The target, a putative pre-16S rRNA nuclease from Gammaproteobacteria: MSKQANVVLSLDFGTKKIGVCIAETYTGQSSPLPVLKNDEHLFDNLDKIINEWLPNLCIIGKPKEMKENFEEAHRNFFKTFKERYEISISEVNEDFTSQAVSKEHKKQEYDSYSAALIFEEWFNQNNG

The starting design, a 69-residue minibinder: SRFPQSLIQRLIYLLGPAPPMSEAEYRRRAERIAAEYDLTGAQQEFMRLVIGRAAPMARERLRRWRAAQ

Backbone model:
């Protein structure tokens, strides 16, 4: 079967904010979107993004070490995400040491830039 | 149905199996295809960036094809 491009939603989960990036898998182009507050409107705002972009794959970062309270919040967010959206989820281990050099994207928030880095790490691991 | 899967698929088609083409011709065709869609401003900007990445791929494909003639 021929490879098909996917529209990807990349998320950088945080207890206060969630970074958001839209990407596509053929050229590897990504575009950070405005960061979302992790508050009671979070899923209403995610609904808008998902309805606008119709991603068919979600990439999430897996930090190497997480405190227990962060880990629980992370798990609960993605459990709710999976229940609400029929979007496949793929994980990537976060290691941004090689990507820290270029800092030209500061329009919205650096947290959404981190979501773009999560996608780029995933793309490099799955390029092929 | 409406966004960005079919648009992206059509841009990929221009990188093969469509015949090789110059970077300028790729940009022209890709932009005309994108204009068929009612994209939001954010979607338009995203597609501009995608085309910017894809167009050099078209140039390289043409270069390889010419070298193989």
């Amino acid at each position: 079967m021929s490879k098909q491009a996917n529209v990807v939603l990349s998320l950088d989960f945080g207890t206060k904010k969630i970074g958001v990036c839209i990407a596509e898998t053929y050229t590897g182009q990504s575009s950070p979107l405005p960061v979302l507050k992790n508050d009671e409107h979070l899923f209403d705002n995610l609904d808008k993004i998902i309805n606008e972009w119709l991603p068919n794959l979600c990439i999430i970062g897996k930090p190497k070490e997480m405190k227990e309270n962060f880990e629980e919040a992370h798990r609960n967010f993605f459990k709710t995400f999976k229940e609400r959206y029929e979007i496949s989820i793929s994980e990537v281990n976060e290691d941004f040491t090689s990507q820290a050099v270029s800092k030209e994207h500061k329009k919205q928030e650096y947290d959404s830039y981190s979501a773009a880095l999560i996608f780029e790490e995933w793309f490099n691991q799955n390029n092929g | 149905s409406r966004f960005p899967q079919s648009l992206i698929q059509r841009l990929i088609y221009l990188l093969g199996p469509a015949p090789p083409m110059s970077e300028a011709e790729y940009r022209r065709r890709a932009e005309r295809i994108a204009a068929e869609y009612d994209l939001t401003g954010a979607q338009q900007e995203f597609m501009r960036l995608v085309i910017g990445r894809a167009a050099p791929m078209a140039r390289e494909r043409l270069r390889r094809w010419r070298a193989a003639q």

The site centered on target residues Ile22 to Ser31, two strands joined by a loop at Tyr26 and Thr27. It also took in the target's N-terminal segment and the end of a helix, around Glu52, Trp53 and Leu54. From binder helix 3, Phe46, Leu49, Val50, Arg53 and Met57 lay along the strands and their loop, while binder Thr40 and Gln43 hydrogen-bonded to target Glu52. Helix 1 contributed Ile8, Ile12 and Leu15, and the binder's N-terminal loop added Arg2 and Phe3.

All structures and changes in binding described here were predicted by computation, and none was measured. Each mutant was made from, and compared with, the baseline, meaning the best design up to that point.

The first mutant, p.Phe46Arg, was strongly disfavored by the calculation. The phenylalanine had rested against target Ile22, Ala23 and Glu24 on one strand, Gln29, Ser30 and Ser31 on the other, and Trp53. Arginine instead made a hydrogen bond to the backbone of target Thr27, and the binder adopted a different pose. A flexible, charged side chain was probably a poor substitute for a flat, nonpolar ring on this surface.

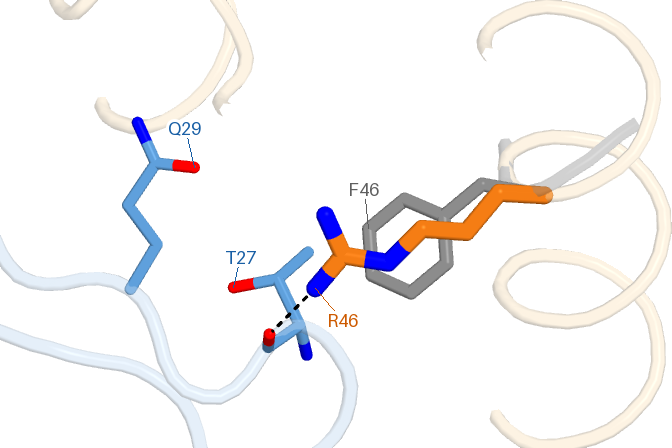
The p.Phe46Arg mutation near target Thr27 and Gln29, with the old binder laid onto the new pose, the old side chain gray, the new one orange and target residues blue. The close-ups each come from a single predicted structure, whose polar contacts are dashed; a bond that most other predictions lack is treated as absent in the text.

For p.Thr40Lys, the predicted effect was large and negative. Thr40, in the loop before helix 3, had hydrogen-bonded to target Glu52. Lysine might seem a natural partner for a glutamate, but the mutant could not be placed reliably on the target. The short reach of the threonine hydroxyl may have mattered more than complementary charge.

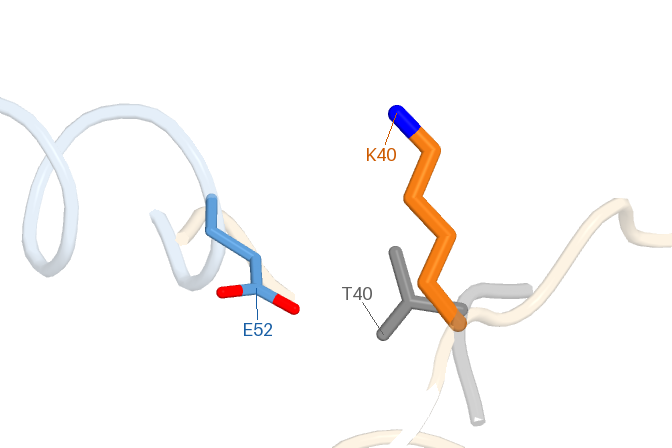
The p.Thr40Lys mutant laid onto the earlier pose, beside target Glu52.

The mutation p.Phe46Leu was predicted to impair binding severely. No dependable arrangement of the complex emerged. Leucine kept the position hydrophobic, so the result suggested that spanning the target's strands and Trp53 also required the size and shape of the ring.

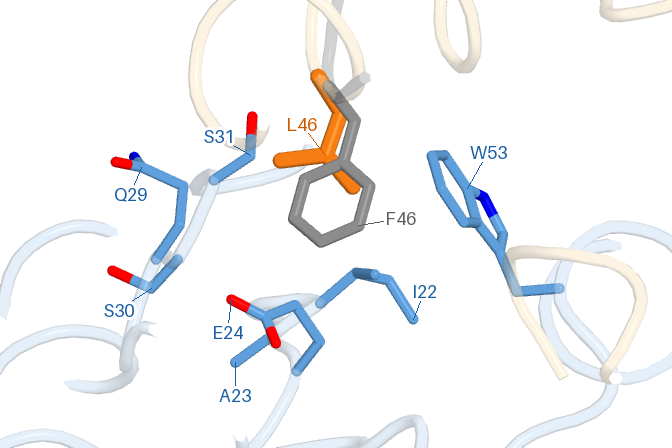
The p.Phe46Leu mutant laid onto the earlier pose, with target Ile22 to Glu24, Gln29 to Ser31 and Trp53.

The double mutant p.Tyr13Asp with p.Pro17Asp was favored by the calculation and became the baseline. Neither Tyr13 in helix 1 nor Pro17 in the following loop had made a lasting contact. Asp13 only grazed target Ser2, and Asp17 found no regular partner. Elsewhere, binder Gln5 gained a hydrogen bond to the backbone of target Leu54, and target Tyr26 gained packing from binder Ile8 and a hydrogen bond from the binder's own Tyr26. The benefit may therefore have been indirect, and it could not be assigned to either aspartate alone.

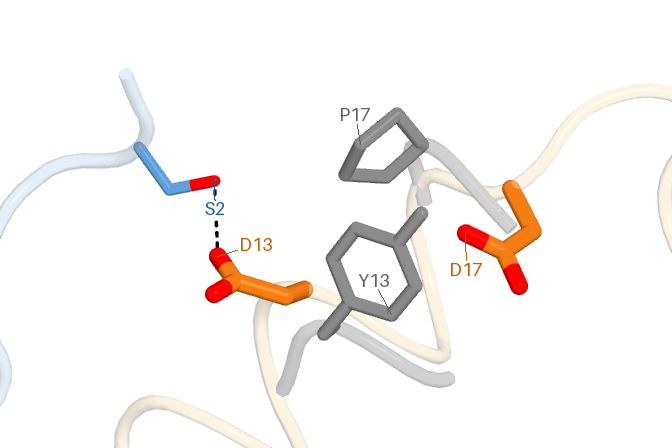
The p.Tyr13Asp and p.Pro17Asp mutations, shown with target Ser2.

Combining p.Phe46Leu with p.Ala54Met had a strongly negative predicted effect. Leu46 merely brushed target Ser30, and Met54, further along helix 3, failed to keep the alanine's contact with target Tyr26. The binder shifted, its Ile8 and Tyr26 let go of target Tyr26, and its Arg53 lost a hydrogen bond to the target Thr27 backbone. Losing the ring could have explained this by itself, so the role of methionine stayed unresolved.

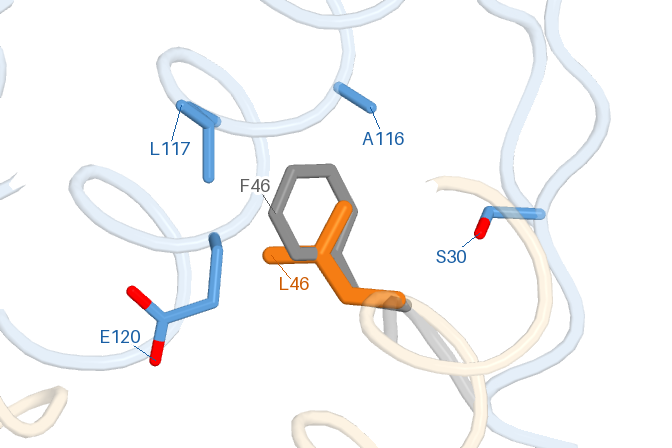
The p.Phe46Leu mutation with target Ser30, Ala116, Leu117 and Glu120, the old binder laid onto the new pose.

With p.Ala54Leu, predicted binding was essentially unchanged, and the mutation was not kept. Alanine had touched target Tyr26, and leucine reached Thr27 as well. However, target Tyr26 lost its packing with binder Ile8 and Leu15 and its hydrogen bond with binder Tyr26. Gains and losses around this target loop appeared to cancel.

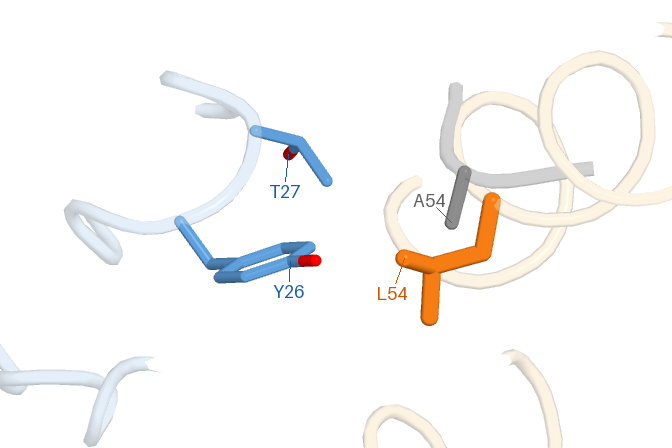
The p.Ala54Leu mutation beside target Tyr26 and Thr27.

The calculation heavily disfavored p.Val50Tyr. Valine, in helix 3, had sat against target Glu24 and Gln29, bridging the strands, whereas tyrosine lay against Glu24 and Thr27. Binder Arg53 lost its hydrogen bond to the target Gly28 backbone, and binder Ile8 and Tyr26 lost their contacts with target Tyr26. The ring was probably too bulky for a space that suited a compact, branched side chain.

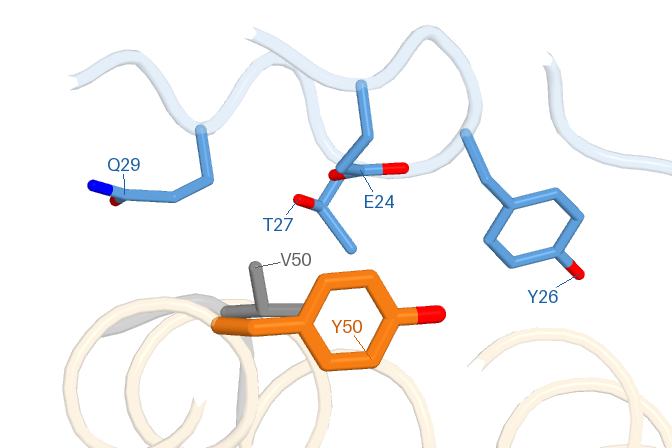
The p.Val50Tyr mutation among target Glu24, Tyr26, Thr27 and Gln29.

In the binder's N-terminal loop, p.Phe3Thr was predicted to improve binding, and it was carried forward. Phe3 had leaned on target Val7 and Trp53 and shared a backbone hydrogen bond with Glu52, while threonine met target Leu54 instead. Binder Pro4 now covered target Trp53, and binder Gln5 lay against target Val7 and moved its hydrogen bond from the backbone of target Leu54 to that of Ala5. Binder Arg2 and Ile8 gave up contacts with target Leu54 and Tyr26, respectively. The smaller residue seemed to let its neighbors settle onto the surface that the ring had occupied.

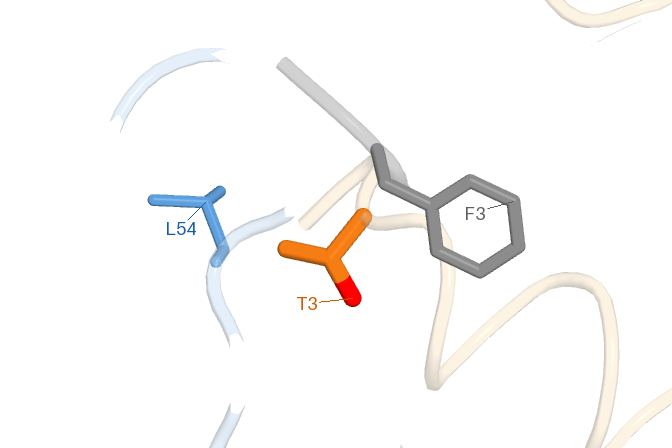
The p.Phe3Thr mutation next to target Leu54, with the old binder laid onto the new pose.

The next mutant, p.Phe46Thr, was predicted to impair binding greatly. Threonine hydrogen-bonded to target Ser31 and still touched Trp53, but the broad packing across the strands was gone. The hydrogen bond from binder Gln5 also switched back from target Ala5 to target Leu54. A new polar contact apparently could not repay the loss of so much buried surface.

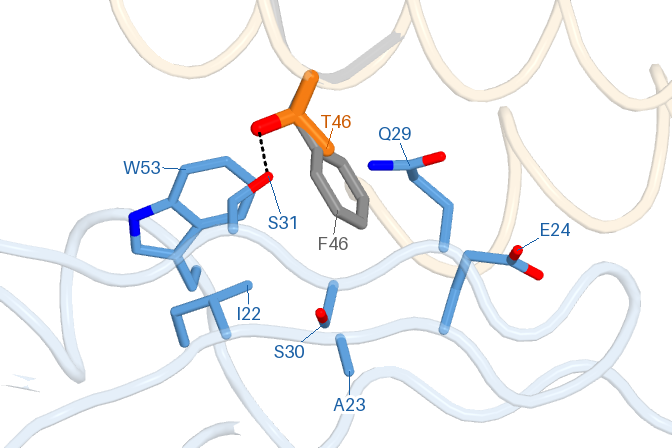
The p.Phe46Thr mutation with target Ile22 to Glu24, Gln29 to Ser31 and Trp53.

The predicted effect of p.Ile12Asn was neutral, so isoleucine stayed. From helix 1, it had contacted target Ala5 and Tyr26. Asparagine kept the latter contact and hydrogen-bonded to the target Lys3 backbone, which binder Gln9 ceased to do. Target Tyr26 gained interactions with binder Ile8, Leu11 and Tyr26 but lost binder Met57. A polar residue seemed acceptable here because the surrounding contacts could rearrange.

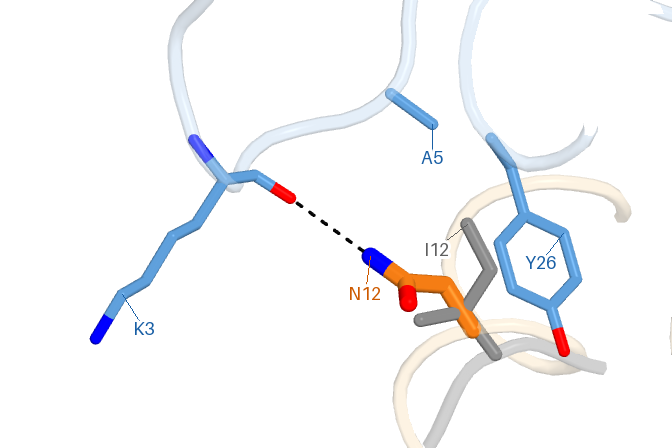
The p.Ile12Asn mutation near target Lys3, Ala5 and Tyr26.

The calculation neither favored nor disfavored p.Asp13Ser, and the baseline stood. Aspartate had made only glancing contact with target Ser2, and serine had no consistent partner. This suggested that, in this background, a negative charge at position 13 was not essential.

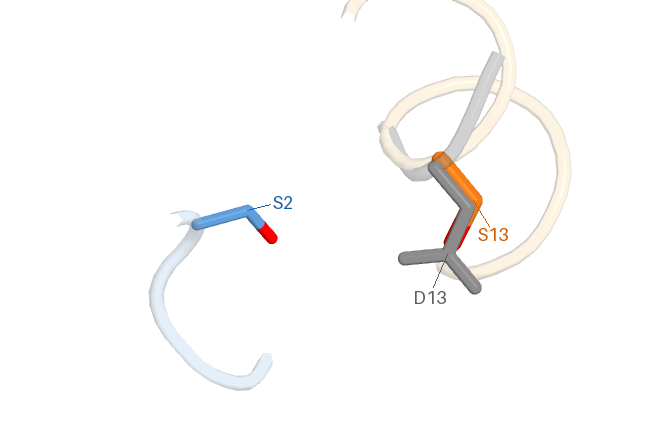
The p.Asp13Ser mutation, shown with target Ser2.

Early in helix 3, p.Ala42Ser left predicted binding about the same and was not adopted. Both side chains only skimmed target Glu52 and Trp53. At the rim of the interface, an added hydroxyl could presumably stay hydrated, with little cost or benefit.

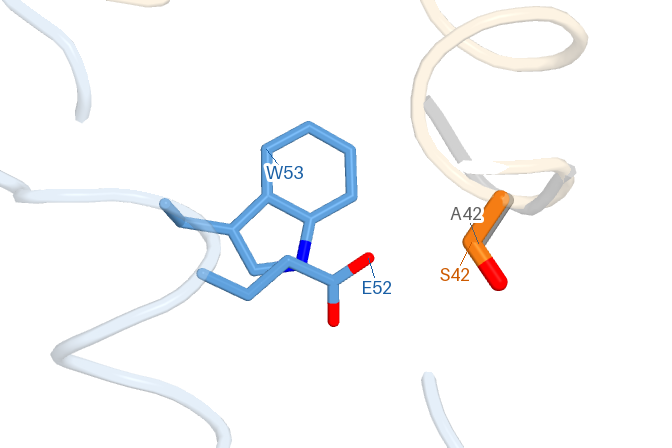
The p.Ala42Ser mutation beside target Glu52 and Trp53.

Made on the baseline that now carried Thr3, Asp13 and Asp17, p.Phe46Leu was strongly disfavored by the calculation. Leucine reached target Gln29, Ser30 and Trp53, but not Ile22, Ala23, Glu24 or Ser31. Binder Ile12 and Gln5 came away from target Ala5, with Gln5 turning to the target Leu54 backbone, and binder Arg53 lost its bond to the target Thr27 backbone. Even when seated in the site, leucine covered only part of the ring's footprint.

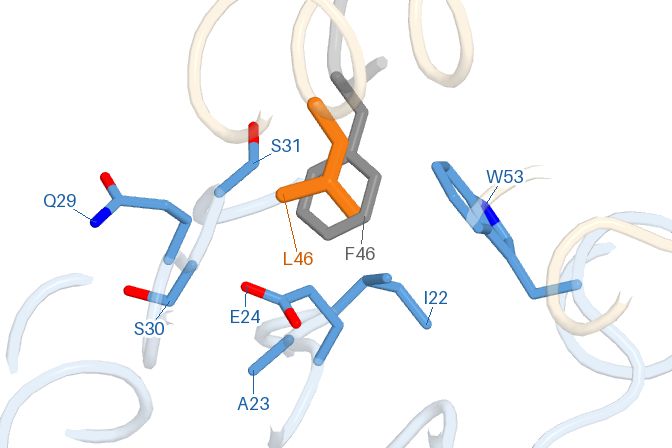
The p.Phe46Leu mutation among target Ile22 to Glu24, Gln29 to Ser31 and Trp53.

Together, p.Val50Tyr and p.Arg53Leu had a large negative predicted effect. Tyr50 again exchanged target Gln29 for Thr27. Arg53 had lain along target Thr27 and Gln29, hydrogen-bonding to Gln29 and to the backbone of Thr27 and Gly28. Leucine, whose side chain cannot form such bonds, kept only the packing with Gln29, and binder Met57 left target Tyr26. Since p.Val50Tyr had been strongly disfavored alone, the separate cost of replacing arginine remained unknown.

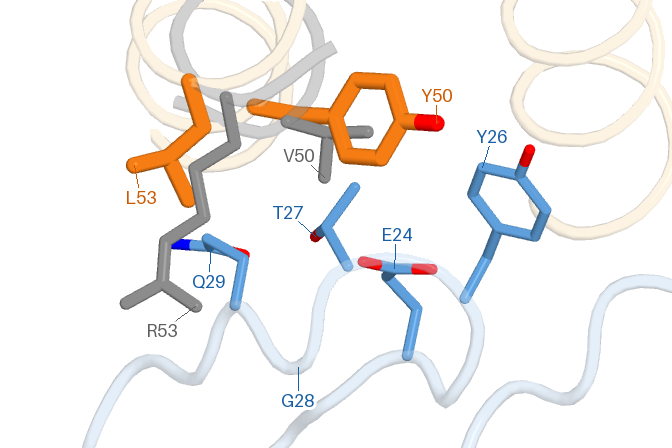
The p.Val50Tyr and p.Arg53Leu mutations with target Glu24 and Tyr26 to Gln29.

The helix 1 mutation p.Gln9Ala made no appreciable difference to the prediction, and glutamine was retained. It had hydrogen-bonded to the backbone of target Lys3 and Ala5, whereas alanine scarcely reached Ala5. Binder Gln5 also lost contact with target Val7. Hydrogen bonds at a protein surface compete with water, which may explain why these were dispensable.

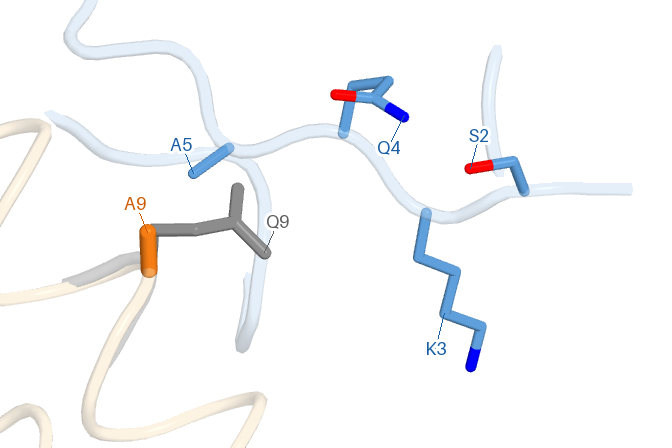
The p.Gln9Ala mutation alongside target Ser2, Lys3, Gln4 and Ala5.

Tried with Thr3 now in place, p.Ala54Leu had a positive predicted effect and entered the baseline. In this background alanine hardly reached target Thr27, while leucine packed against target Tyr26 and Thr27. Binder Ile8 and Ile12 lost contact with target Ala5, as did binder Leu15 with target Tyr26. Leucine may have had more to add than in its earlier, neutral test, when alanine was already touching target Tyr26. The value of a mutation thus depended on the rest of the sequence.

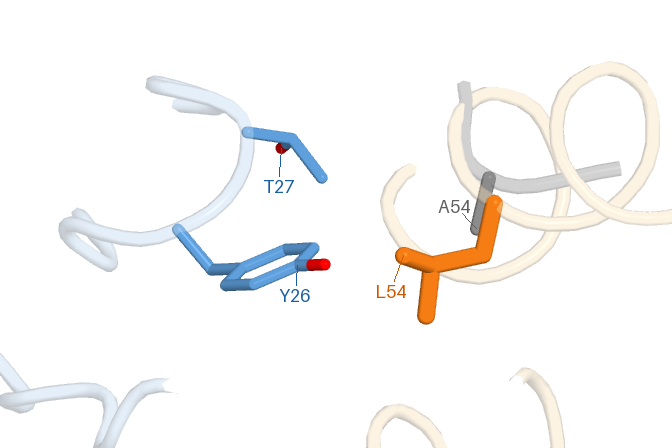
The p.Ala54Leu mutation, shown with target Tyr26 and Thr27.

At the same binder position, p.Leu54Arg was predicted to impair binding sharply. Arginine kept contact with target Tyr26 but not Thr27. Binder Met57 and Gln5 lost their packing with target Tyr26 and Val7, respectively, and a hydrogen bond from binder Asp13 to target Ser2 disappeared. A long, charged side chain probably fitted poorly where leucine had offered a nonpolar surface.

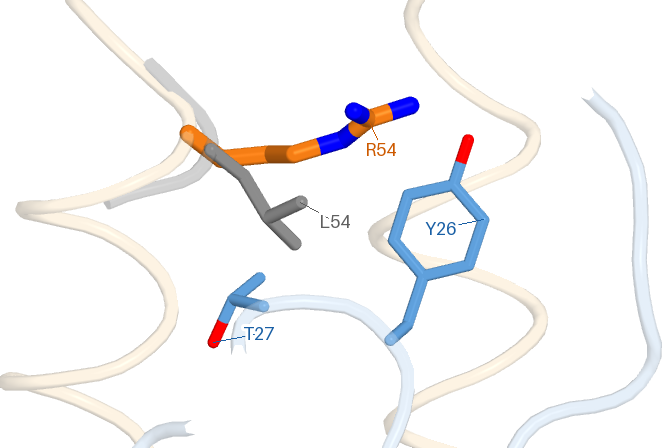
The p.Leu54Arg mutation next to target Tyr26 and Thr27.

The calculation was indifferent to p.Leu15Ala, which was not carried forward. In this baseline, Leu15 of helix 1 had only a marginal contact with target Tyr26, and alanine made none that persisted. Binder Met57 also parted from target Tyr26, suggesting that neither contact counted for much here.

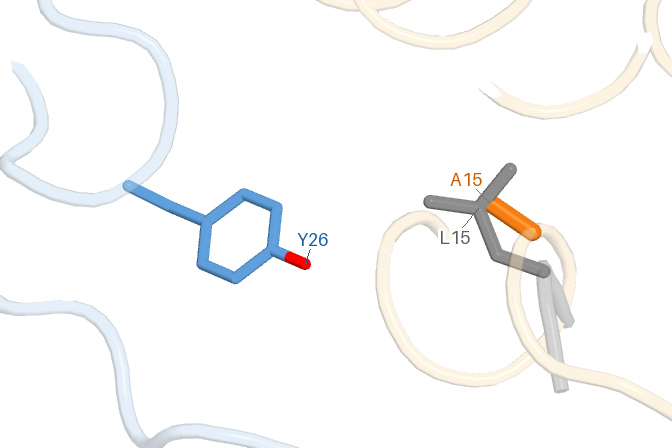
The p.Leu15Ala mutation near target Tyr26.

The best design overall carried p.Phe3Thr, p.Tyr13Asp, p.Pro17Asp and p.Ala54Leu. It was very strongly favored over the start by the calculation, and its interface was predicted with confidence.

Its sequence was: SRTPQSLIQRLIDLLGDAPPMSEAEYRRRAERIAAEYDLTGAQQEFMRLVIGRLAPMARERLRRWRAAQ

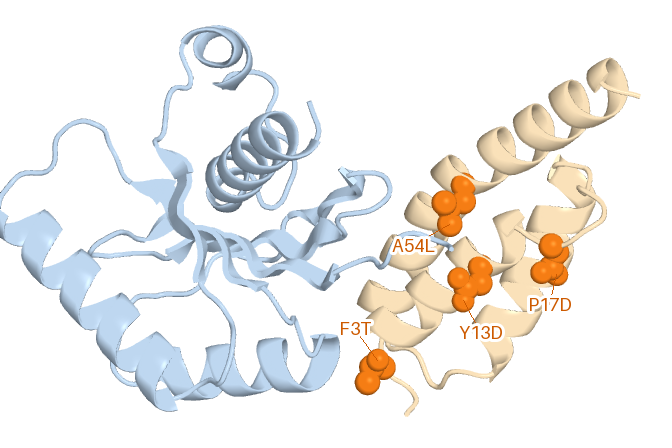
The whole final complex, with the target pale blue, the binder pale orange and the side chains that differ from the start as orange spheres.

Taken together, the predictions favored a binder anchored by helix 3 on the target's two strands and their connecting loop. The clearest preference was for phenylalanine at binder position 46, spanning both strands and target Trp53. They also favored compact valine at 50 against target Glu24 and Gln29, and threonine at 40 hydrogen-bonded to target Glu52. Small, polar threonine was preferred at 3 and, once it was present, nonpolar leucine at 54 against target Tyr26 and Thr27. Binder Arg53 supplied hydrogen bonds to target Thr27 and Gln29, although it was never changed alone, and the aspartates at 13 and 17 were favored as a pair. Binder positions 9, 12, 13, 15 and 42 tolerated the small or polar replacements tried. The changes to avoid, according to the predictions, were arginine, leucine or threonine in place of the ring at 46, bulky tyrosine at 50, and a long, positively charged side chain at 40 or 54.